# Nanobody variants against the PqqA binding protein

The target is the PqqA binding protein of Xanthomonas campestris pv. campestris: MSTISRDSCPALRAGVRLQHDRARDQWVLLAPERVVELDDIALVVAQRYDGTQSLAQIAQTLAAEFDADASEIETDVIELTTTLHQKRLLRL

The starting binder is a nanobody (VHH): QLQLVESGGGLVQAGGSMRLSCAASGTSLIIAMGWHRQAPGKQRELVAKIVFSSTKYDDSVKGRFTISRDNTKNTVYLQMNSLKVEDTAVYYCAALSLPNKLKDYWGQGTQVTVSS

Predicted complex (target, then binder):
Amino acid sequence: MSTISRDSCPALRAGVRLQHDRARDQWVLLAPERVVELDDIALVVAQRYDGTQSLAQIAQTLAAEFDADASEIETDVIELTTTLHQKRLLRL
Amino acid sequence: QLQLVESGGGLVQAGGSMRLSCAASGTSLIIAMGWHRQAPGKQRELVAKIVFSSTKYDDSVKGRFTISRDNTKNTVYLQMNSLKVEDTAVYYCAALSLPNKLKDYWGQGTQVTVSS
């Protein structure tokens, strides 16, 4: 598997989708063999995986939006994305 | 709708410590959380905020206050150490959420009084 880097442009793998469980008020990544619950931060990042934005671009947009340090946000985005990739939820 | 509930304020002697908590509840996504304070006769000012794991502090509290967040409970904390009389203020929890990121959400405030 490729290593996640700031230049990676991930998307959800085929068969994986974002879904809102309205009964529990919980967002999940729904995959064929698993359900992964997302906290608010993970959801905001995952909503931006479109196969065309790099993780650096996602982080820069979020940092500007919330007036935060882009390099610190980028570290967080890369860590989260690495975790989701290890769970086989993403394609690069 | 987003609701913010602060707790932990009160009276403390200078040099002491206090921990504020703010729990967020509702259907909105909560990305940035933080604390502002308003001393008598002054404008409300940022004390600390946390966005993801990124933290920012006002210079007057740097090294004495620590903001942290429990993402599993959407709760933010402000640990205040080495308190000074000038830290006396009403402390407000604030949050910025998606999709309502253009609106700030505020708690009702909790009084912190530091006596000499």
């Amino acid at each position: 598997m490729s290593t996640i880097s700031r230049d990676s442009c991930p998307a959800l793998r085929a068969g994986v989708r974002l879904q809102h469980d309205r009964a529990r008020d919980q967002w999940v990544l729904l995959a064929p063999e698993r359900v992964v619950e997302l906290d608010d931060i993970a959801l905001v990042v995952a909503q931006r995986y479109d196969g065309t934005q790099s993780l650096a671009q996602i982080a820069q947009t979020l940092a500007a939006e919330f007036d935060a340090d882009a390099s610190e946000i980028e570290t967080d985005v890369i860590e989260l994305t690495t975790t989701l990739h290890q769970k086989r939820l993403l394609r690069l | 709708q987003l609701q913010l509930v602060e707790s932990g304020g009160g009276l403390v002697q200078a040099g002491g410590s206090m921990r504020l908590s703010c729990a967020a509840s509702g259907t909105s996504l909560i990305i940035a959380m933080g604390w502002h304070r308003q001393a008598p006769g002054k404008q409300r000012e940022l004390v600390a905020k946390i966005v993801f794991s990124s933290t920012k502090y006002d210079d007057s509290v740097k090294g004495r206050f620590t903001i942290s967040r429990d993402n599993t409970k959407n709760t933010v904390y402000l640990q205040m150490n080495s308190l000074k009389v000038e830290d006396t203020a009403v402390y407000y929890c604030a949050a910025l959420s998606l999709p309502n990121k253009l609106k700030d959400y505020w708690g009702q405030g909790t009084q912190v009084t530091v006596s000499s």

The site is mostly helical. Target residues I41, L43, V44, V45, L62, F66 and I73 form a hydrophobic surface, interspersed with the acidic D40, E65, D67, E72 and D76. In the starting complex, CDR1 lies around target D40, CDR2 reaches from target I41 across to D67 and D76, and CDR3 rests on target V44 and F66.

Numbering is sequential along each chain and follows no antibody scheme. All structures here are models, so every effect on binding is a prediction rather than a measurement. Each design is built on the best one so far, the incumbent, and compared with it.

## Design 1: P99G/N100G

Neither P99 nor N100, both in CDR3, keeps in contact with the target. When introduced into this binder, P99G/N100G is predicted to impair binding.

The glycines make no lasting contact either, although binder L102 now lies against target E65 and F66. A more flexible loop may cost more to order in this setting, but the contacts do not explain the loss. The starting design stays.

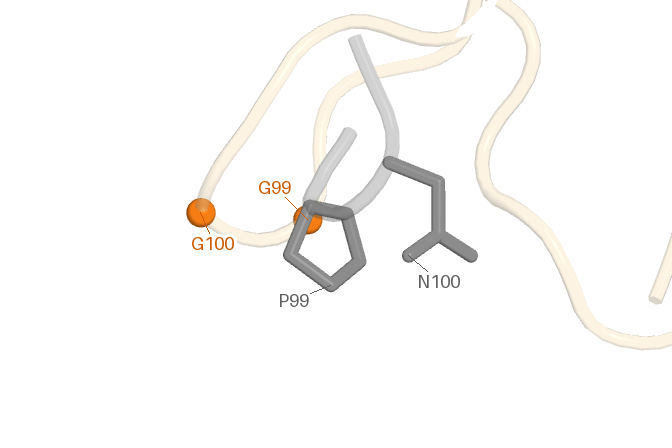
P99G/N100G, with old side chains gray and new ones orange; target residues, blue in close-ups, are too distant to appear here. Throughout, dashed lines are the polar contacts of just the one model drawn; a bond that most other predictions lack is treated as absent in the text.

## Design 2: I30V/L98E

In CDR1, I30 hydrogen-bonds through its backbone to target D40, while L98 in CDR3 packs against target V44. Given I30V/L98E, the variant is expected to surpass the incumbent in binding the target.

V30 keeps the backbone bond, and E98 only grazes target F66. No new contact accounts for the gain, and neither substitution can be credited alone. Both are carried forward.

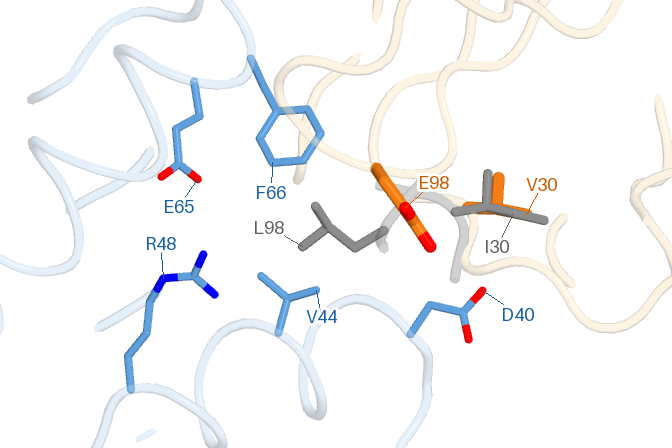
L98E and I30V with target D40, V44, R48, E65 and F66.

## Design 3: T27R

T27 in CDR1 has no regular partner on the target. With T27R, the binder is predicted to be on par with the incumbent.

R27 brushes target D25, and binder P99 gains packing against target V44 and R48. The charges of R27 and its partner are complementary, but so glancing an encounter probably adds little. The substitution is not kept.

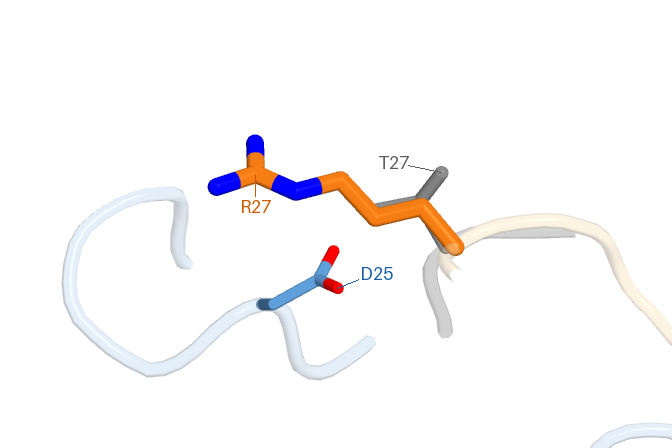
T27R with target D25.

## Design 4: V30I/E98V/P99S

The backbone of binder V30 bonds to target D40, E98 lightly touches target F66, and P99 sits against target E65 and F66. If the binder undergoes V30I/E98V/P99S, its complex is predicted to form far less readily.

I30 retains the bond, V98 only skims target V44 and E65, and S99 loses the proline's contacts, while binder T27 comes against target D25. Lost packing, lost charge or the larger residue at 30 could each contribute. Design 2 remains the incumbent.

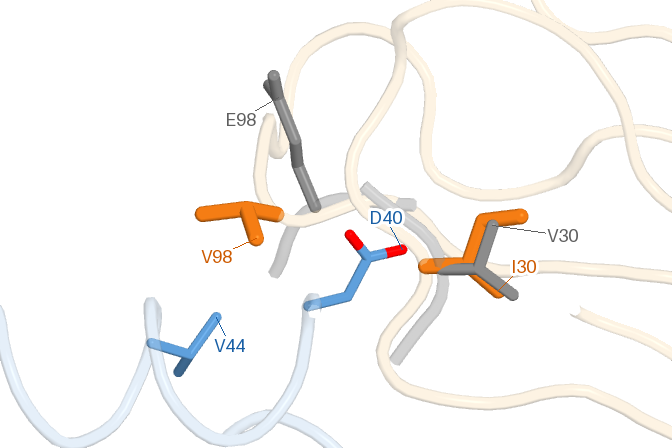
E98V and V30I with target D40 and V44.

## Design 5: K56R

K56 in CDR2 makes marginal contact with target D67. Introduced into this binder, K56R has essentially no predicted effect on binding.

R56 forms a salt bridge with target D67, and binder I31, F52 and N71 gain contacts with target I41, V44 and D39, respectively. The bridge may only just repay the cost of removing water from its charges. K56 is retained.

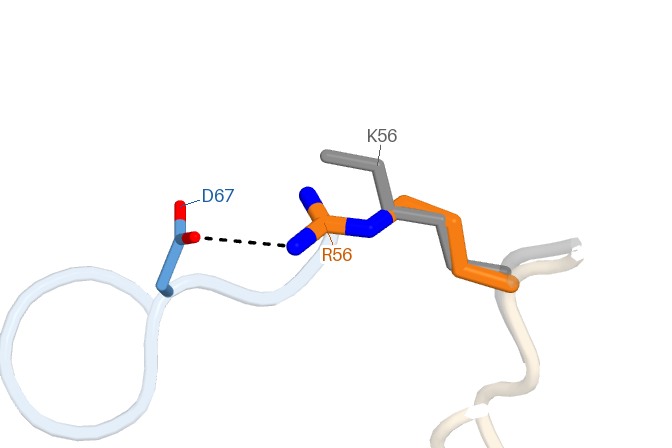
K56R with target D67.

## Design 6: P99G/N100G/K101R

In CDR3, P99 rests on target E65 and F66, whereas N100 and K101 have no stable contacts. Given P99G/N100G/K101R, the variant is expected to bind far better than the incumbent.

None of the new residues engages the target consistently. Elsewhere, binder I31 trades target D40 for I41, F52 adds target V44, and framework N71 meets target D39. Design 5 gains the same contacts without benefit, so they are an incomplete explanation. The glycine pair is unfavorable in design 1, which suggests that K101R, the I30V/L98E background or their combination makes the difference. All three substitutions are carried forward.

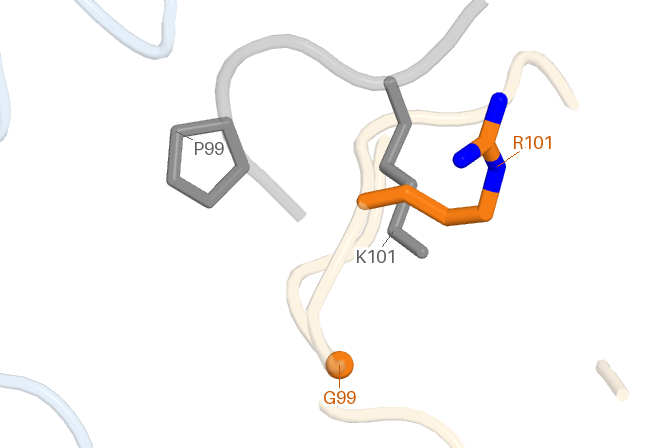
P99G and K101R, with the old binder superimposed on the new pose and no target residue near enough to draw.

## Design 7: F52W/S53A/L102H

F52 in CDR2 nestles among target I41, V44, V45, L62, I73 and D76. S53 bonds to target D76 through both backbone and side chain, and L102 in CDR3 covers target E65 and F66. F52W/S53A/L102H gives a much poorer predicted binder than the incumbent.

W52 reaches target V77 and L80 but gives up V44, L62 and I73. A53 keeps only the backbone bond, and H102 hydrogen-bonds to target E65. Tryptophan may be too large to sit where phenylalanine does, and the missing serine hydroxyl may add to the cost, but the effects are not separated. Design 6 stays.

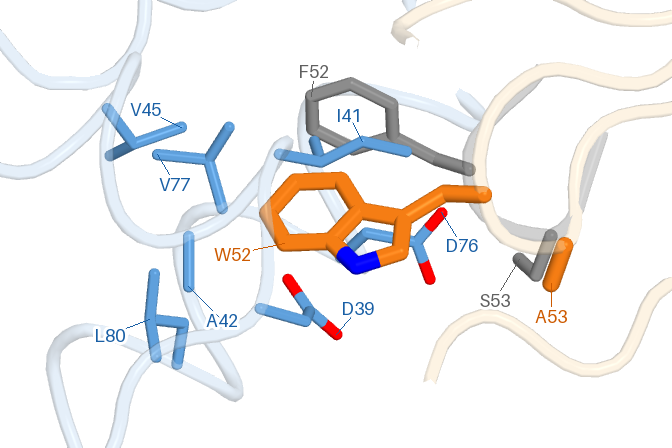
F52W and S53A with target I41, V45, D76, V77 and L80, among others.

## Design 8: A32Y/K49N/L102R

A32 in CDR1 just reaches target F66. K49 in CDR2 forms a salt bridge with target D67 and hydrogen-bonds to the target backbone at F66 and D67, while L102 lies on target E65 and F66. If the binder undergoes A32Y/K49N/L102R, its complex is expected to form slightly less readily.

N49 loses the lysine's contacts, but Y32 packs against target F66 and R102 bonds to the backbone of target E65. These additions may partly offset the loss at 49. The set is not kept.

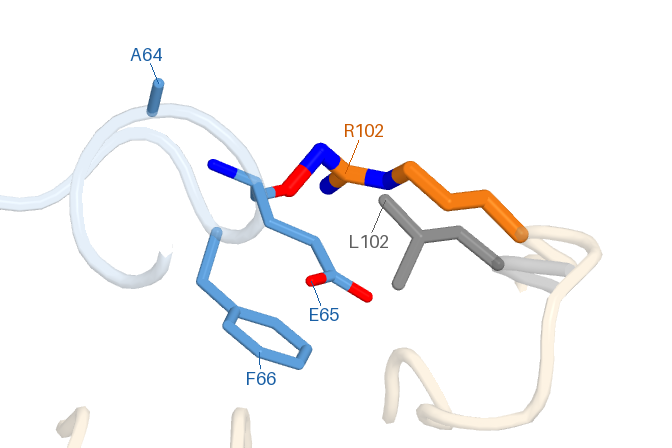
L102R with target A64, E65 and F66.

## Design 9: K49M

Here binder K49, with its salt bridge and hydrogen bonds to the target's F66–D67 segment, is changed alone. When introduced into this binder, K49M is predicted to weaken binding.

M49 holds no contact with the target. Methionine has a similar shape but lacks the charged amino group, so the polar interactions are probably what makes lysine useful. A new backbone bond from binder G99 to target E65 does not make up the difference, and K49 stays.

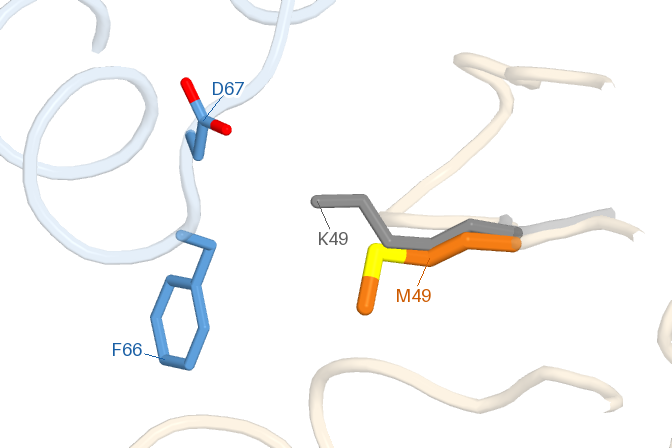
K49M with target F66 and D67.

## Design 10: L29N/L96M

L29 in CDR1 lies against target D40 and L43, and L96 in CDR3 against target F66. Given L29N/L96M, the variant is expected to fall far short of the incumbent in binding.

M96 still contacts target F66, but N29 scarcely reaches either partner, and binder I31 loses target I41. Replacing a leucine with a polar residue beside target L43 is a plausible cause, although a cost from M96 cannot be excluded. Neither is kept.

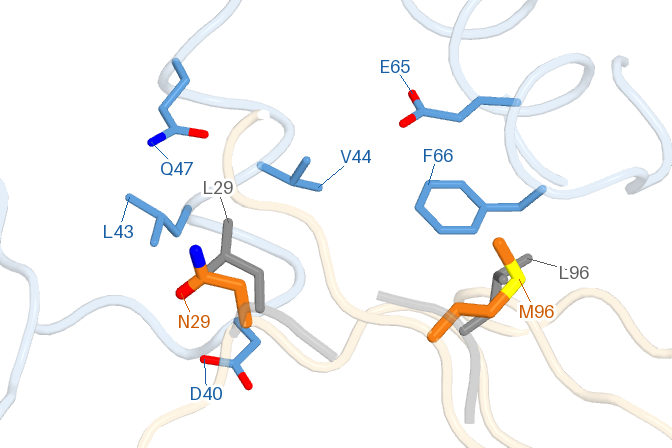
L29N/L96M with target D40, L43, V44, Q47, E65 and F66.

## Design 11: I31L

I31 in CDR1 spans target I41, V44 and F66. With I31L, the design is predicted to be a much poorer binder than the incumbent.

L31 keeps target V44 and F66 but misses I41. Binder F52 also loses target V44, N71 loses target D39, and K49 loses its bond to target F66. Leucine and isoleucine are the same size, so the position of the branch appears to matter, perhaps by setting how neighboring residues sit. I31 is retained.

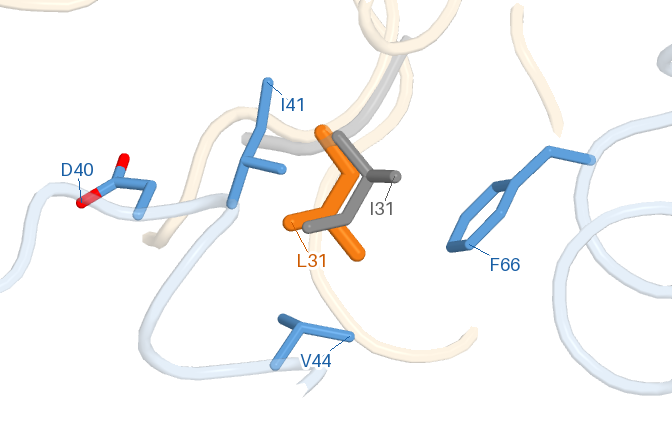
I31L with target D40, I41, V44 and F66.

## Design 12: V30I/L102S

Binder V30 makes a backbone bond to target D40, and L102 packs against target E65 and F66. After V30I/L102S, the complex is predicted to form less readily.

I30 preserves the bond, S102 has no persistent contact, and binder N71 leaves target D39. As in designs 2 and 4, the variant with valine at 30 comes out ahead, hinting that the smaller side chain suits CDR1. None of these comparisons isolates it, however. Design 6 stays.

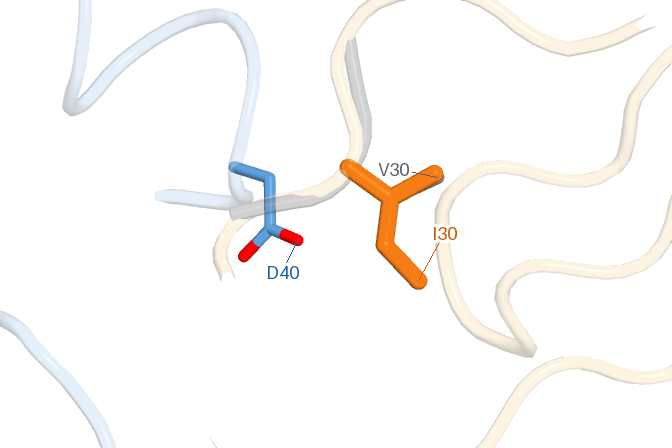
V30I with target D40.

## Design 13: S97L/E98Y

S97 in CDR3 has no sustained target contact. In the incumbent, E98 forms a salt bridge with target R48 but also lies near the like-charged target E65. Introducing S97L/E98Y is predicted to impair binding severely.

Y98 packs against target V44, E65 and F66 and hydrogen-bonds to target R48, while L97 grazes target F66. Meanwhile binder F52 loses target V44, and L102 loses target E65. The added bulk may win its contacts at the expense of existing ones. Both substitutions are dropped.

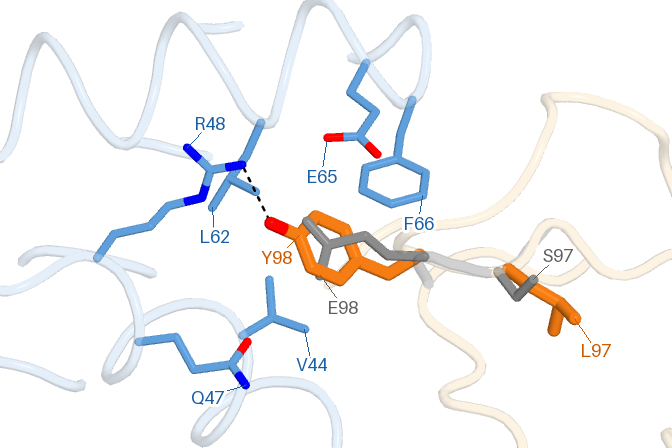
E98Y and S97L with target V44, Q47, R48, L62, E65 and F66.

## Design 14: E98Y/L102H

Binder E98 pairs with target R48, and L102 rests on target E65 and F66. Given E98Y/L102H, binding is expected to fall well below that of the incumbent.

Y98 makes the same contacts as in design 13, and H102 bonds to target E65. Binder F52 now loses both target V44 and L62. Two large losses sharing Y98 suggest that this tyrosine disturbs the packing around F52, though each includes a second substitution. The incumbent is unchanged.

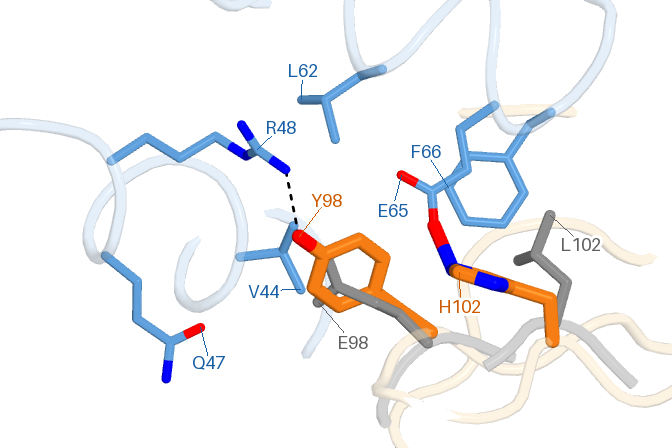
E98Y/L102H with target V44, Q47, R48, L62, E65 and F66.

## Design 15: E98F

Binder E98, bridged to target R48 and close to target E65, is replaced on its own. With E98F, predicted binding is about level with the incumbent.

F98 lies differently from the tyrosine, against target D40, L43, V44 and Q47, with a backbone bond to target D40. CDR1 rearranges: L29 shifts its packing to target D39, and S28 and L29 replace V30 in bonding to target D40. Gains and losses seem to cancel, so the salt bridge is not indispensable, nor is an aromatic ring excluded. E98 stays.

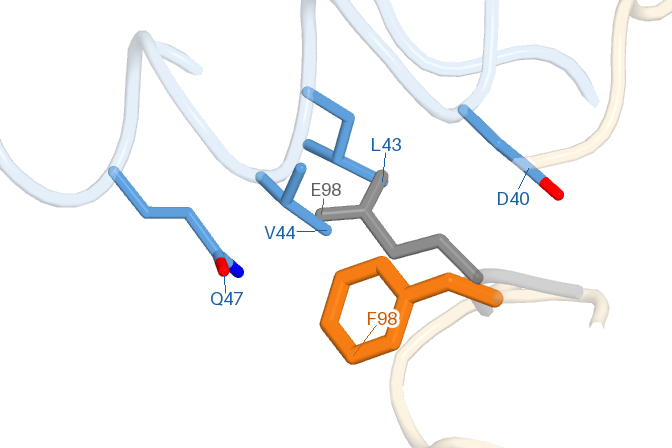
E98F with target D40, L43, V44 and Q47, the old binder superimposed on the new pose.

## Design 16: E98R/L102E

These substitutions reverse the charge of binder E98, the partner of target R48, and put an acid in place of L102, which contacts target E65 and F66. If the binder undergoes E98R/L102E, its complex is expected to form far less readily.

R98 hydrogen-bonds to target Q47, and E102 finds no stable partner. Binder I31, V51 and F52 each lose a hydrophobic contact. Repulsion of R98 by target R48, or of E102 by target E65, could be unsettling the interface. Neither is kept.

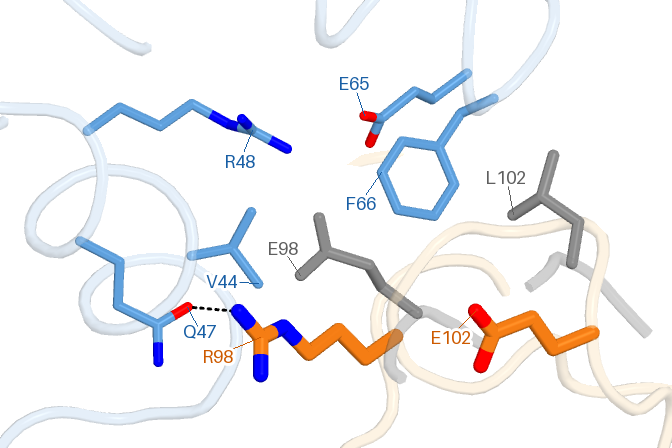
E98R/L102E with target V44, Q47, R48, E65 and F66.

## Design 17: L102G

This substitution removes the side chain of binder L102, which lies against target E65 and F66. When introduced into this binder, L102G is predicted to improve binding slightly.

G102 makes no lasting contact, and binder E98 is no longer close to target E65. The leucine's packing thus appears dispensable, and glycine may let CDR3 settle more comfortably. Relief of the like-charge approach cannot be the whole story, since it also occurs in design 12, where serine at 102 accompanies V30I. L102G is carried forward.

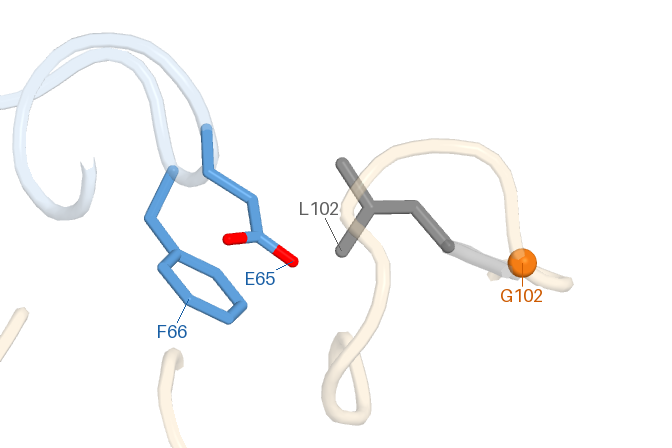
L102G with target E65 and F66.

## Design 18: V51I/S53Y

In CDR2, V51 fits against target F66, A68 and I73, and S53 bonds to target D76 through backbone and side chain. V51I/S53Y yields a far poorer predicted binder than the incumbent.

I51 loses target I73. Y53 packs against target I41 and D76 but keeps only the backbone bond, and binder K49 loses its hydrogen bonds and salt bridge. One or both larger side chains probably push CDR2 out of position. Neither is kept.

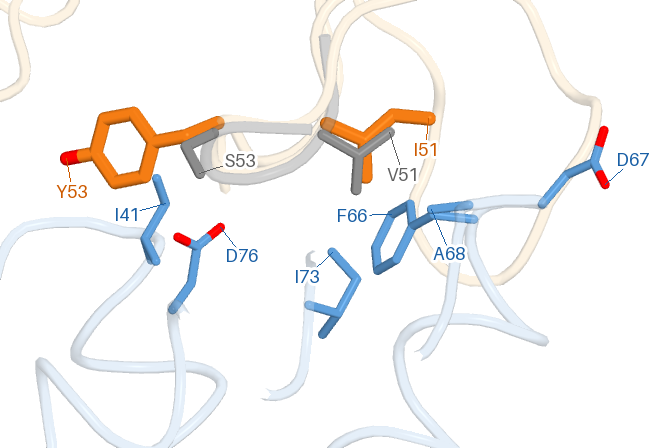
V51I/S53Y with target I41, F66, D67, A68, I73 and D76.

## The best design

Design 17 is the best overall: QLQLVESGGGLVQAGGSMRLSCAASGTSLVIAMGWHRQAPGKQRELVAKIVFSSTKYDDSVKGRFTISRDNTKNTVYLQMNSLKVEDTAVYYCAALSEGGRGKDYWGQGTQVTVSS

It carries I30V/L98E/P99G/N100G/K101R/L102G and is predicted to bind far better than the start. Its interface is modeled with confidence and retains most of the original CDR1 and CDR2 contacts. The backbones of binder G99 and G100 now hydrogen-bond to target E65, while framework N71 rests on target D39 and N74 bonds to target D40.

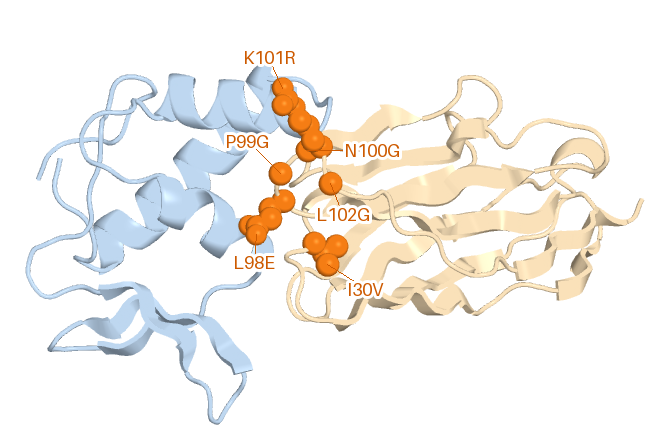
The whole final complex, with the target pale blue, the binder pale orange and side chains that differ from the start as orange spheres.

## What this target wants from a binder

The predictions favor a closely fitted hydrophobic center: binder F52 among target I41, V44, V45, L62 and I73, flanked by I31, V51, L29 and L96. The evidence is most direct at 31, where even leucine carries a large predicted cost.

Around this center, they favor polar partners for the target's acids, chiefly lysine at binder position 49 for target D67 and probably serine at 53 for target D76. Valine is tentatively preferred at binder position 30. In CDR3, the best combination is glutamate at 98, where phenylalanine does about as well in design 15, with arginine at 101 and glycines at 99, 100 and 102. The glycine pair at 99 and 100 is no benefit on its own in the starting binder.

The predictions argue against removing the charge at binder position 49 or changing the branching at 31. Less directly, they disfavor larger residues at 51–53, a polar residue at 29, tyrosine at 98, and charges that match nearby target R48 or E65. Added contacts are best avoided when they come at the expense of those made by binder I31, K49 and F52.